# Nanobody mutations against cystatin-B

Target, cystatin-B: MVDRLGGYSDIKPATDETQNICDAVKSNVEENTNKTYLEFKAVEYRVQIVAGVNYLIKVHVGGSDFLHMYVFQGPLLEGKADTKLKRVERHKNEDPLEPIRPYS

Starting nanobody, numbered sequentially along the chain: QVQLQESGGGLVQPGGSLRLSCAASGDISNAFYQGWYRQSPGKQRELVATILRNGDKFHVYSVKGRFTISRENAKNAWYLQMNSLKPEDTGVYYCHALSLTGRESWGQGTQVTVSS

Predicted starting complex, target first:
Amino acid sequence: MVDRLGGYSDIKPATDETQNICDAVKSNVEENTNKTYLEFKAVEYRVQIVAGVNYLIKVHVGGSDFLHMYVFQGPLLEGKADTKLKRVERHKNEDPLEPIRPYS
Amino acid sequence: QVQLQESGGGLVQPGGSLRLSCAASGDISNAFYQGWYRQSPGKQRELVATILRNGDKFHVYSVKGRFTISRENAKNAWYLQMNSLKPEDTGVYYCHALSLTGRESWGQGTQVTVSS
Repeated sequence: MVDRLGGYSDIKPATDETQNICDAVKSNVEENTNKTYLEFKAVEYRVQIVAGVNYLIKVHVGGSDFLHMYVFQGPLLEGKADTKLKRVERHKNEDPLEPIRPYS
Repeated sequence: QVQLQESGGGLVQPGGSLRLSCAASGDISNAFYQGWYRQSPGKQRELVATILRNGDKFHVYSVKGRFTISRENAKNAWYLQMNSLKPEDTGVYYCHALSLTGRESWGQGTQVTVSS
């Protein structure tokens, strides 16, 4: 079977670590979407193994509104995890957590 | 740089099982992840499974439910349990790790052949 997810993993339920990754980029997400989120709750995620880890995270932001967030976490930079927001998409709950077609 | 060596490959019939082992020359507890890749003849090397520093495990769809990655930090080793093997699982299996400082390590590969 050909992997149609561009090397992204199966879906896993979000953990406290997933939420910490989301919280680390929350201000960048708010700048990108021009919104302030009172609810910002990671629900589930996928990973892609690169020279680091790419996370694709489903985040509930209130009501029927969700975000799909692409976050890179790279090797330590000055002893800290190097966490960067790469992309944010607006979605509904019924939208599957599937990566956009990358530059393939 | 940590040196990696695979073992446990071989010839097996469809439906059979194998357990691959990766032995590292040094401490593996300071990596982003350890993993397994495979390469079939004429194809590119592809991810099979990975285990993150926090112990979370991920498998590609084609092996989900059949293969399981595991790790023993105390032995500087990780493993791939391969069950319900299919002919399409045939290939060279490589263990791989990415250190927290960004260095990649690869094993030399072990052949897995699934054939009647």

All structures and binding outcomes here are computed predictions rather than measurements.

## Trial 1: phenylalanine 32 to valine, tyrosine 33 to asparagine

Note: these CDR1 mutations are expected to weaken the complex greatly. In the baseline, Phe32 rests against target Gln73, Gly74 and Pro75, while Tyr33 covers target Ile49 and hydrogen-bonds to the Val50 backbone. With both rings gone, no reliable pose emerges; either loss could be responsible.

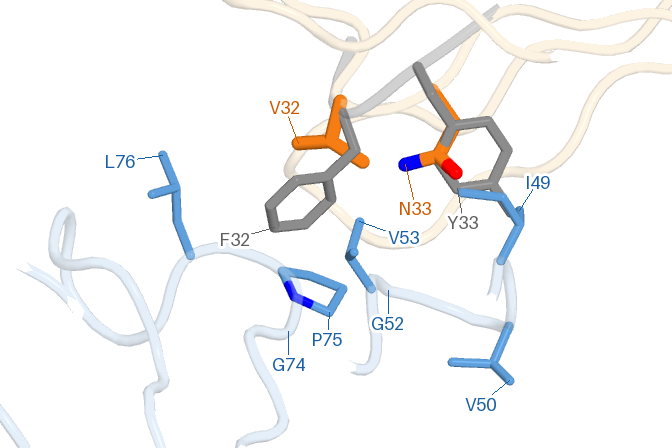
Val32 and Asn33 overlaid on the baseline pose near target Ile49, Val50 and Pro75, with old side chains gray, new ones orange and target residues blue. Each close-up shows one of several predicted models, with close polar atoms joined by dashes; some don't hold up in repeat predictions, and the text doesn't count them.

## Trial 2: tyrosine 33 to glutamine, phenylalanine 58 to glutamine

This pair probably impairs binding severely. Phe58, in CDR2, lies against target Ser9, Lys12, Tyr45 and Val47. Flexible amides replace both it and Tyr33, presumably sacrificing nonpolar packing, and the model cannot place the nanobody confidently.

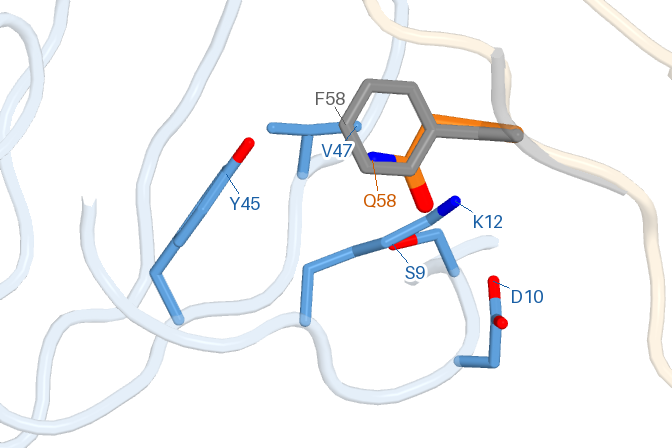
Gln58 overlaid on the baseline pose near target Lys12, Tyr45 and Val47.

## Trial 3: phenylalanine 32 to methionine

The predicted affinity conferred by Met32 exceeds the baseline's. It keeps the contacts with target Gln73, Gly74 and Pro75 and adds Gly52, suggesting that a flexible nonpolar chain fits these loops better than a rigid ring. Met32 is carried forward.

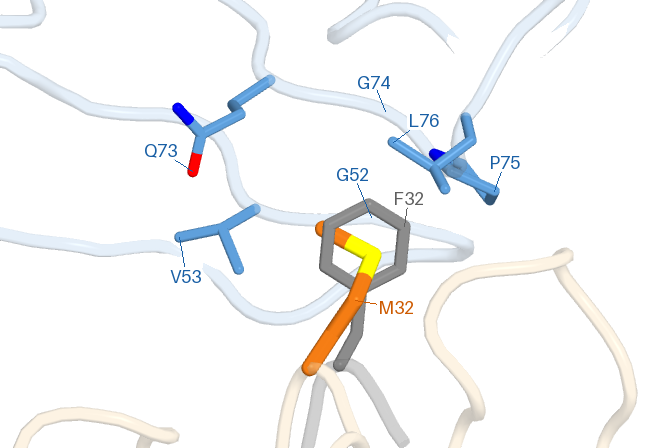
Phenylalanine 32 to methionine, beside target Gly52, Gln73 and Pro75.

## Trial 4: lysine 57 to threonine

Note: Thr57 is expected to leave the complex about as stable. This CDR2 position hydrogen-bonds to target Lys12 through its backbone, which threonine can do equally well. The binder's Asn54 loses its hydrogen bond to target Glu17, and Tyr61 leaves target Met1, at no evident cost. Lys57 stays.

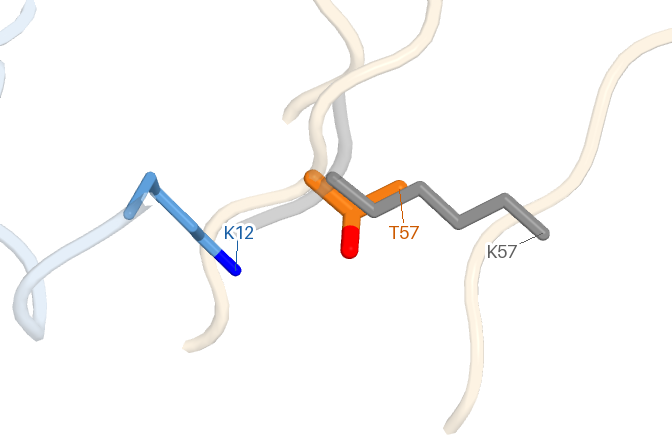
Lysine 57 to threonine, beside target Lys12.

## Trial 5: leucine 98 to glutamine

Gln98 probably impairs binding badly. Leu98, in CDR3, sits against target Ala51, whose methyl group offers an amide no hydrogen-bonding partner. That mismatch may explain why no convincing complex forms.

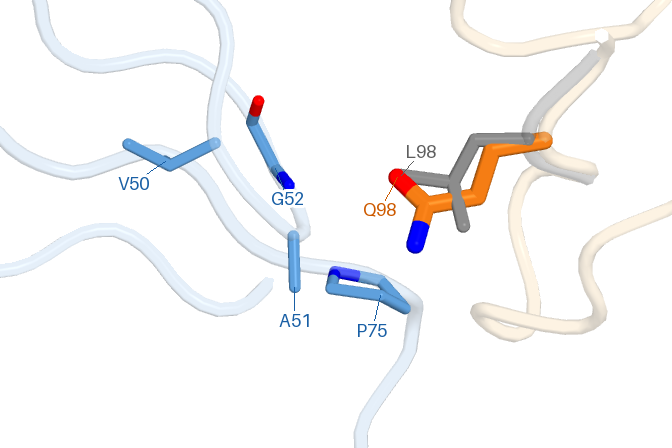
Gln98 overlaid on the baseline pose near target Ala51 and Pro75.

## Trial 6: leucine 98 to phenylalanine

The modelled affinity with Phe98 surpasses the baseline's. The ring retains target Ala51 and extends to Gly52 and Pro75, apparently covering more nonpolar surface, although the binder's Tyr61 loses target Met1. Phe98 joins the baseline.

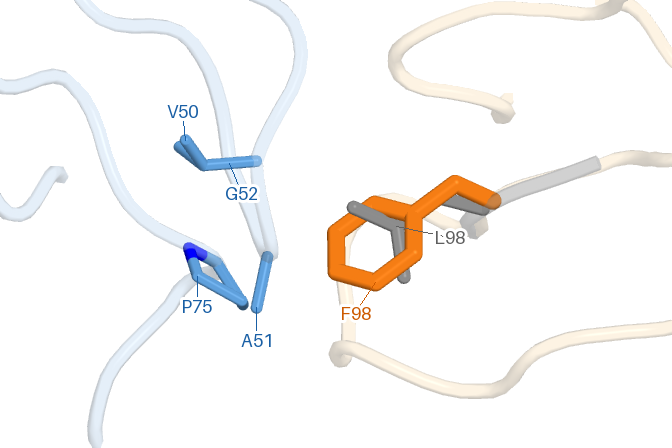
Leucine 98 to phenylalanine, beside target Ala51, Gly52 and Pro75.

## Trial 7: glycine 102 to phenylalanine

Note: Phe102 is expected to weaken the complex sharply. Gly102 only grazes target Pro75, and its replacement yields no dependable pose. The ring may crowd the interface, or CDR3 may need glycine's backbone freedom.

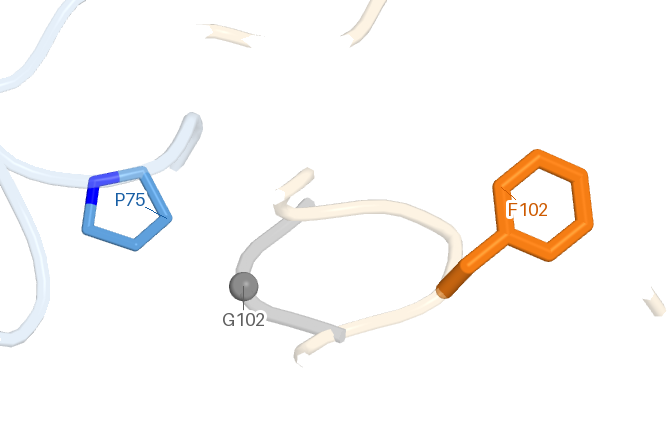
Phe102 overlaid on the baseline pose near target Pro75.

## Trial 8: phenylalanine 98 to leucine, threonine 101 to arginine

Together these probably impair binding. Leu98 reaches only target Ala51, giving up Gly52 and Pro75, while Arg101 merely brushes Pro75, as threonine does. The binder's Asn54 also stops packing against target Glu17. Given trial 6, losing the ring is the likely cause.

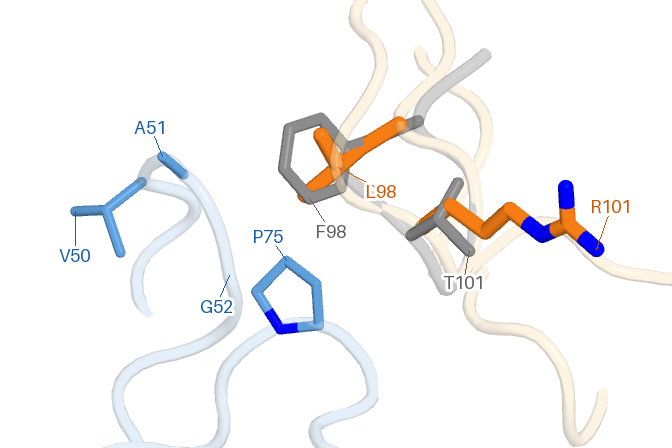
Phenylalanine 98 to leucine and threonine 101 to arginine, near target Ala51, Gly52 and Pro75.

## Trial 9: methionine 32 to histidine

The predicted affinity with His32 trails the baseline's by far. Methionine's fit against target Gly52 and Gln73 through Pro75 gives way to an uncertain pose. Since phenylalanine is accommodated here, polarity seems a likelier problem than ring shape.

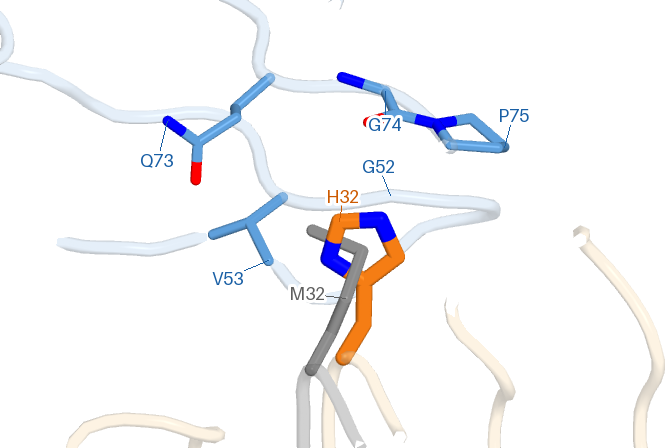
Methionine 32 to histidine, near target Gly52, Gln73 and Pro75.

## Trial 10: tyrosine 33 to histidine

Note: His33 is expected to leave the strength of the complex essentially unchanged. It preserves the Ile49 packing and Val50 backbone bond on the target, and adds a bond to the Gly52 backbone. This may offset its lost contact with target Val53 and Phe58's with target Tyr45. Tyr33 stays.

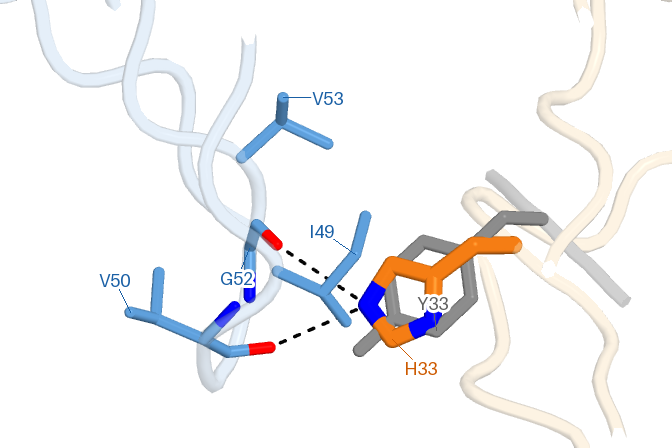
Tyrosine 33 to histidine, beside target Ile49, Val50 and Gly52.

## Trial 11: leucine 52 to phenylalanine, phenylalanine 98 to methionine

The combination probably impairs binding greatly. Leu52, in CDR2, skims target Val47, Ile49, Val53 and Tyr55, while Phe98 covers target Ala51, Gly52 and Pro75. Enlarging one and removing the other's ring leaves no credible pose, and this trial cannot separate their effects.

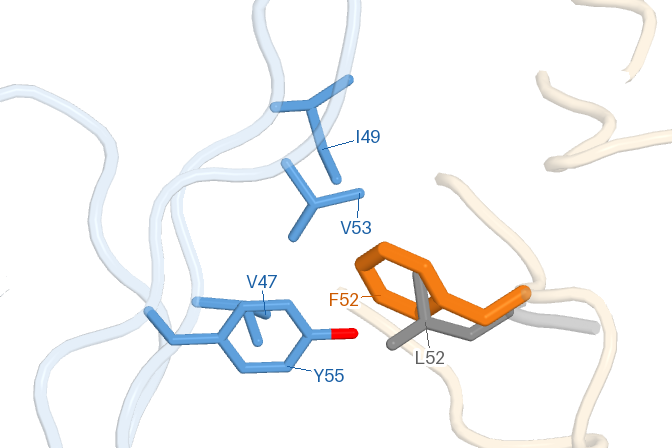
Leucine 52 to phenylalanine, near target Val47, Ile49, Val53 and Tyr55.

## Trial 12: asparagine 54 to phenylalanine

The computed affinity with Phe54 roughly equals the baseline's. The ring still leans on target Glu17 but cannot hydrogen-bond to it, suggesting that bond is dispensable. Packing also lapses between the binder's Lys64 and target Asp10, and between Phe98 and target Gly52. Asn54 stays.

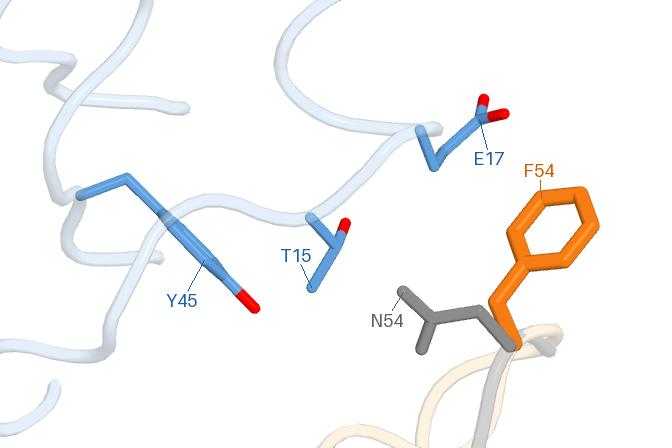
Asparagine 54 to phenylalanine, beside target Thr15, Glu17 and Tyr45.

## Trial 13: glutamine 34 to asparagine, lysine 57 to alanine

Note: these mutations are expected to strengthen the complex. Position 34, in CDR1, makes no lasting target contact in either form, and Ala57 keeps the backbone bond to target Lys12. Meanwhile, Met32 shifts from target Gln73 and Gly74 to Val53, and Tyr61 regains target Met1. The effect looks indirect and cannot be assigned to either mutation, so both are carried forward.

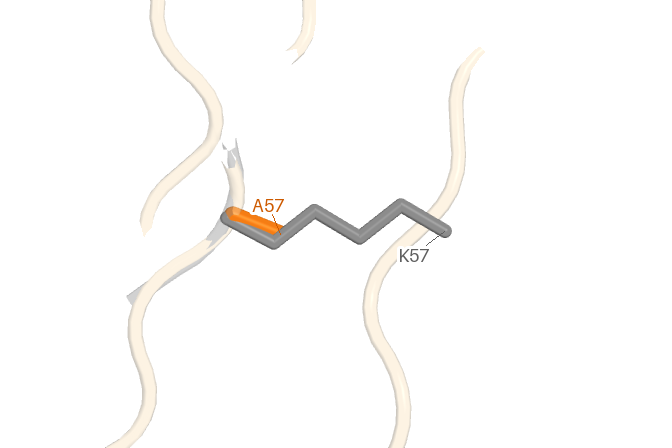
Lysine 57 to alanine, with no target residue close enough to draw.

## Trial 14: threonine 50 to aspartate

Asp50 probably impairs binding severely. Thr50, in CDR2, presses against target Ile49, and no trustworthy pose survives the swap. Burying a negative charge against that hydrocarbon side chain is likely costly.

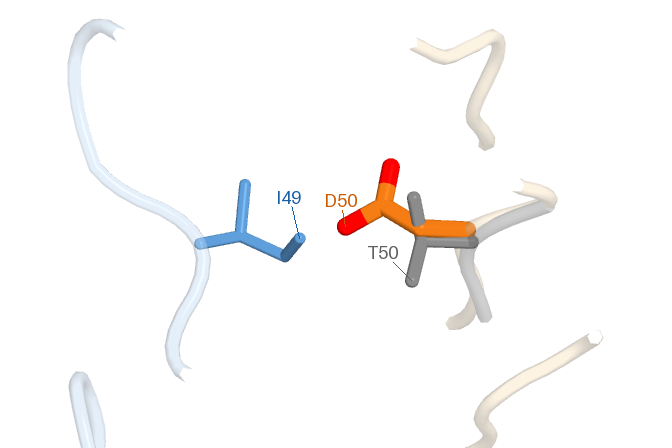
Threonine 50 to aspartate, near target Ile49.

## Trial 15: phenylalanine 58 to arginine

The predicted affinity with Arg58 falls far below the baseline's. The model finds no settled pose, plausibly because arginine replaces the ring's packing on target Tyr45 and Val47 with a positive charge beside target Lys12.

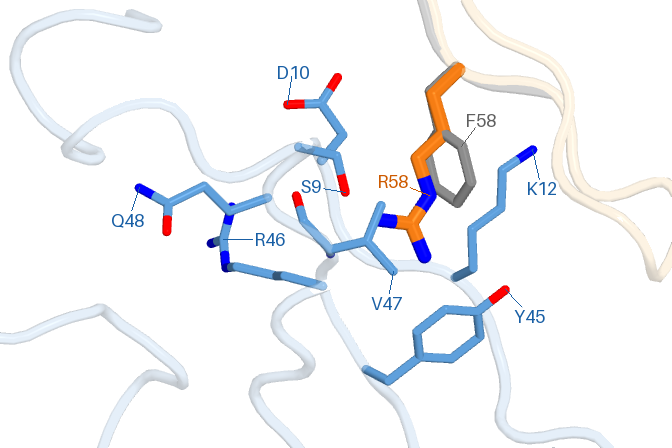
Arg58 overlaid on the baseline pose near target Lys12, Tyr45 and Val47.

## Trial 16: tyrosine 33 to valine

Note: Val33 is expected to weaken the complex drastically. Tyrosine spans target Ile49 and Val53 and bonds to the Val50 backbone; with valine, the pose becomes unreliable. Histidine's tolerance suggests this position needs reach and a hydrogen-bonding group, both of which valine lacks.

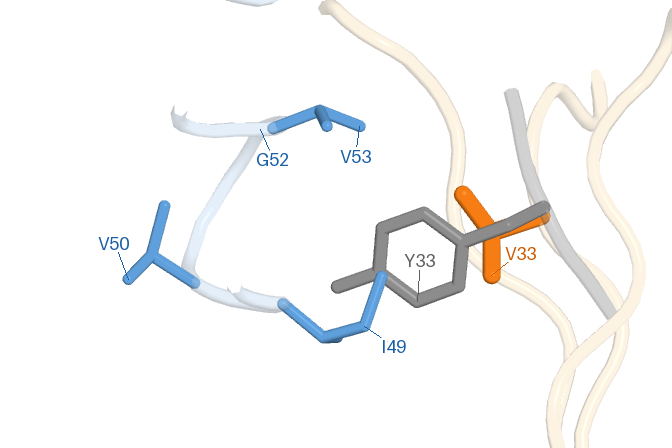
Val33 overlaid on the baseline pose near target Ile49, Val50 and Val53.

## Trial 17: phenylalanine 58 to glutamine

Gln58 alone probably impairs binding. It holds target Ser9 but lets go of Lys12, Tyr45 and Val47, while target Val53 trades contact with the binder's Tyr33 for Leu52. An amide seems a poor substitute for the broad aromatic face.

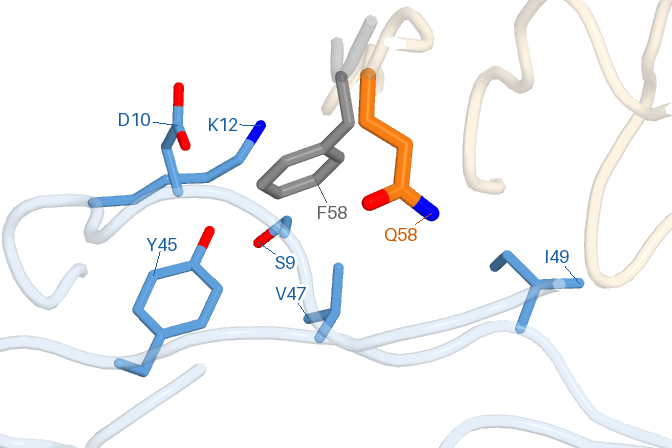
Phenylalanine 58 to glutamine, near target Ser9, Lys12, Tyr45 and Val47.

## Trial 18: phenylalanine 58 to serine

The modelled affinity with Ser58 trails the baseline's. Serine gives up the ring's packing for a hydrogen bond to target Lys12, which also forms a salt bridge with the binder's Asp56. Met32 regains target Gly74. These gains apparently cannot repay the lost nonpolar contact.

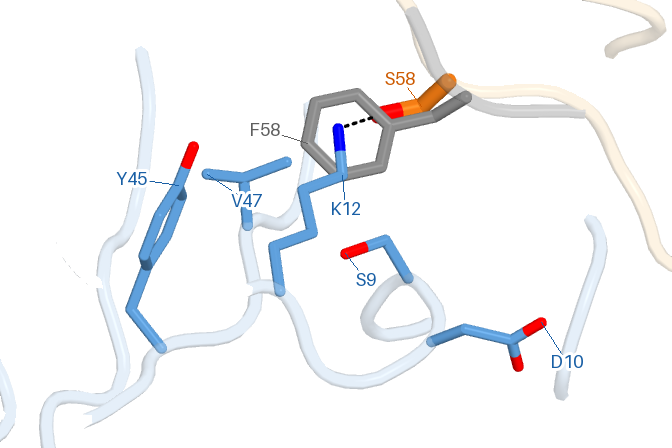
Phenylalanine 58 to serine, near target Lys12, Tyr45 and Val47.

## Trial 19: leucine 52 to phenylalanine

Note: Phe52 alone is expected to weaken the complex greatly. Leucine's light touch on target Val47, Ile49 and Val53 becomes firm packing, while the binder's Met32 loses Val53. The contacts do not explain so large a drop, though crowding is possible. This mutation could also account for trial 11.

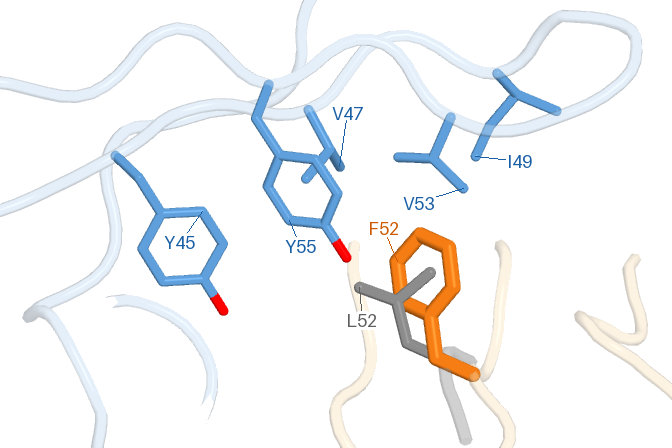
Leucine 52 to phenylalanine, beside target Val47, Ile49 and Val53.

## The final design

The best design comes from trial 13 and carries Met32, Asn34, Ala57 and Phe98. It is predicted to bind far better than the starting nanobody, with moderate confidence in the modelled interface.

Final sequence: QVQLQESGGGLVQPGGSLRLSCAASGDISNAMYNGWYRQSPGKQRELVATILRNGDAFHVYSVKGRFTISRENAKNAWYLQMNSLKPEDTGVYYCHAFSLTGRESWGQGTQVTVSS

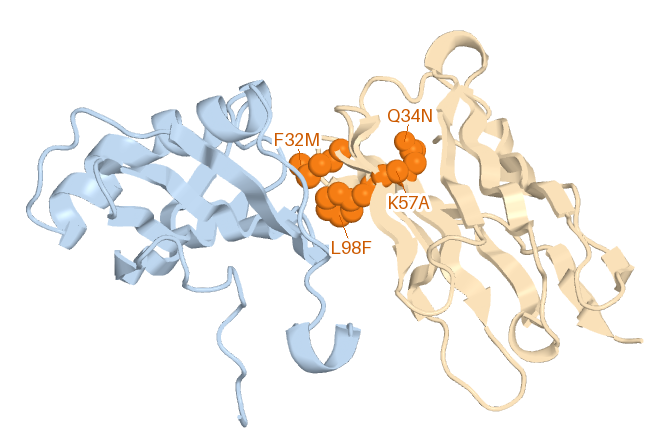
The final complex, with the target pale blue, the nanobody pale orange and mutated side chains as orange spheres.

## What cystatin-B wants from a binder

The predictions favor nonpolar coverage of the target from Val47 to Val53 and around Pro75. On the binder, that means methionine at 32, phenylalanine at 98, and a hydrogen-bonding ring, tyrosine or histidine, at 33. Phenylalanine at 58 covers target Ser9, Lys12, Tyr45 and Val47 and outperforms every polar replacement tried. Thr50 suits target Ile49.

Binder positions 54 and 57 appear permissive, and Ala57 is favored in combination with Asn34. Further modelled contacts, never tested by mutation, pair binder Leu47 with target Ile49, Asp56 with Tyr45, Tyr61 with Met1, Lys64 with Asp10, and Leu100 with Leu76.

The predictions disfavor polar replacements at 32, 58 and 98, a negative charge at 50, a short nonpolar side chain at 33, and bulky rings at 52 and 102, even where a ring adds contacts.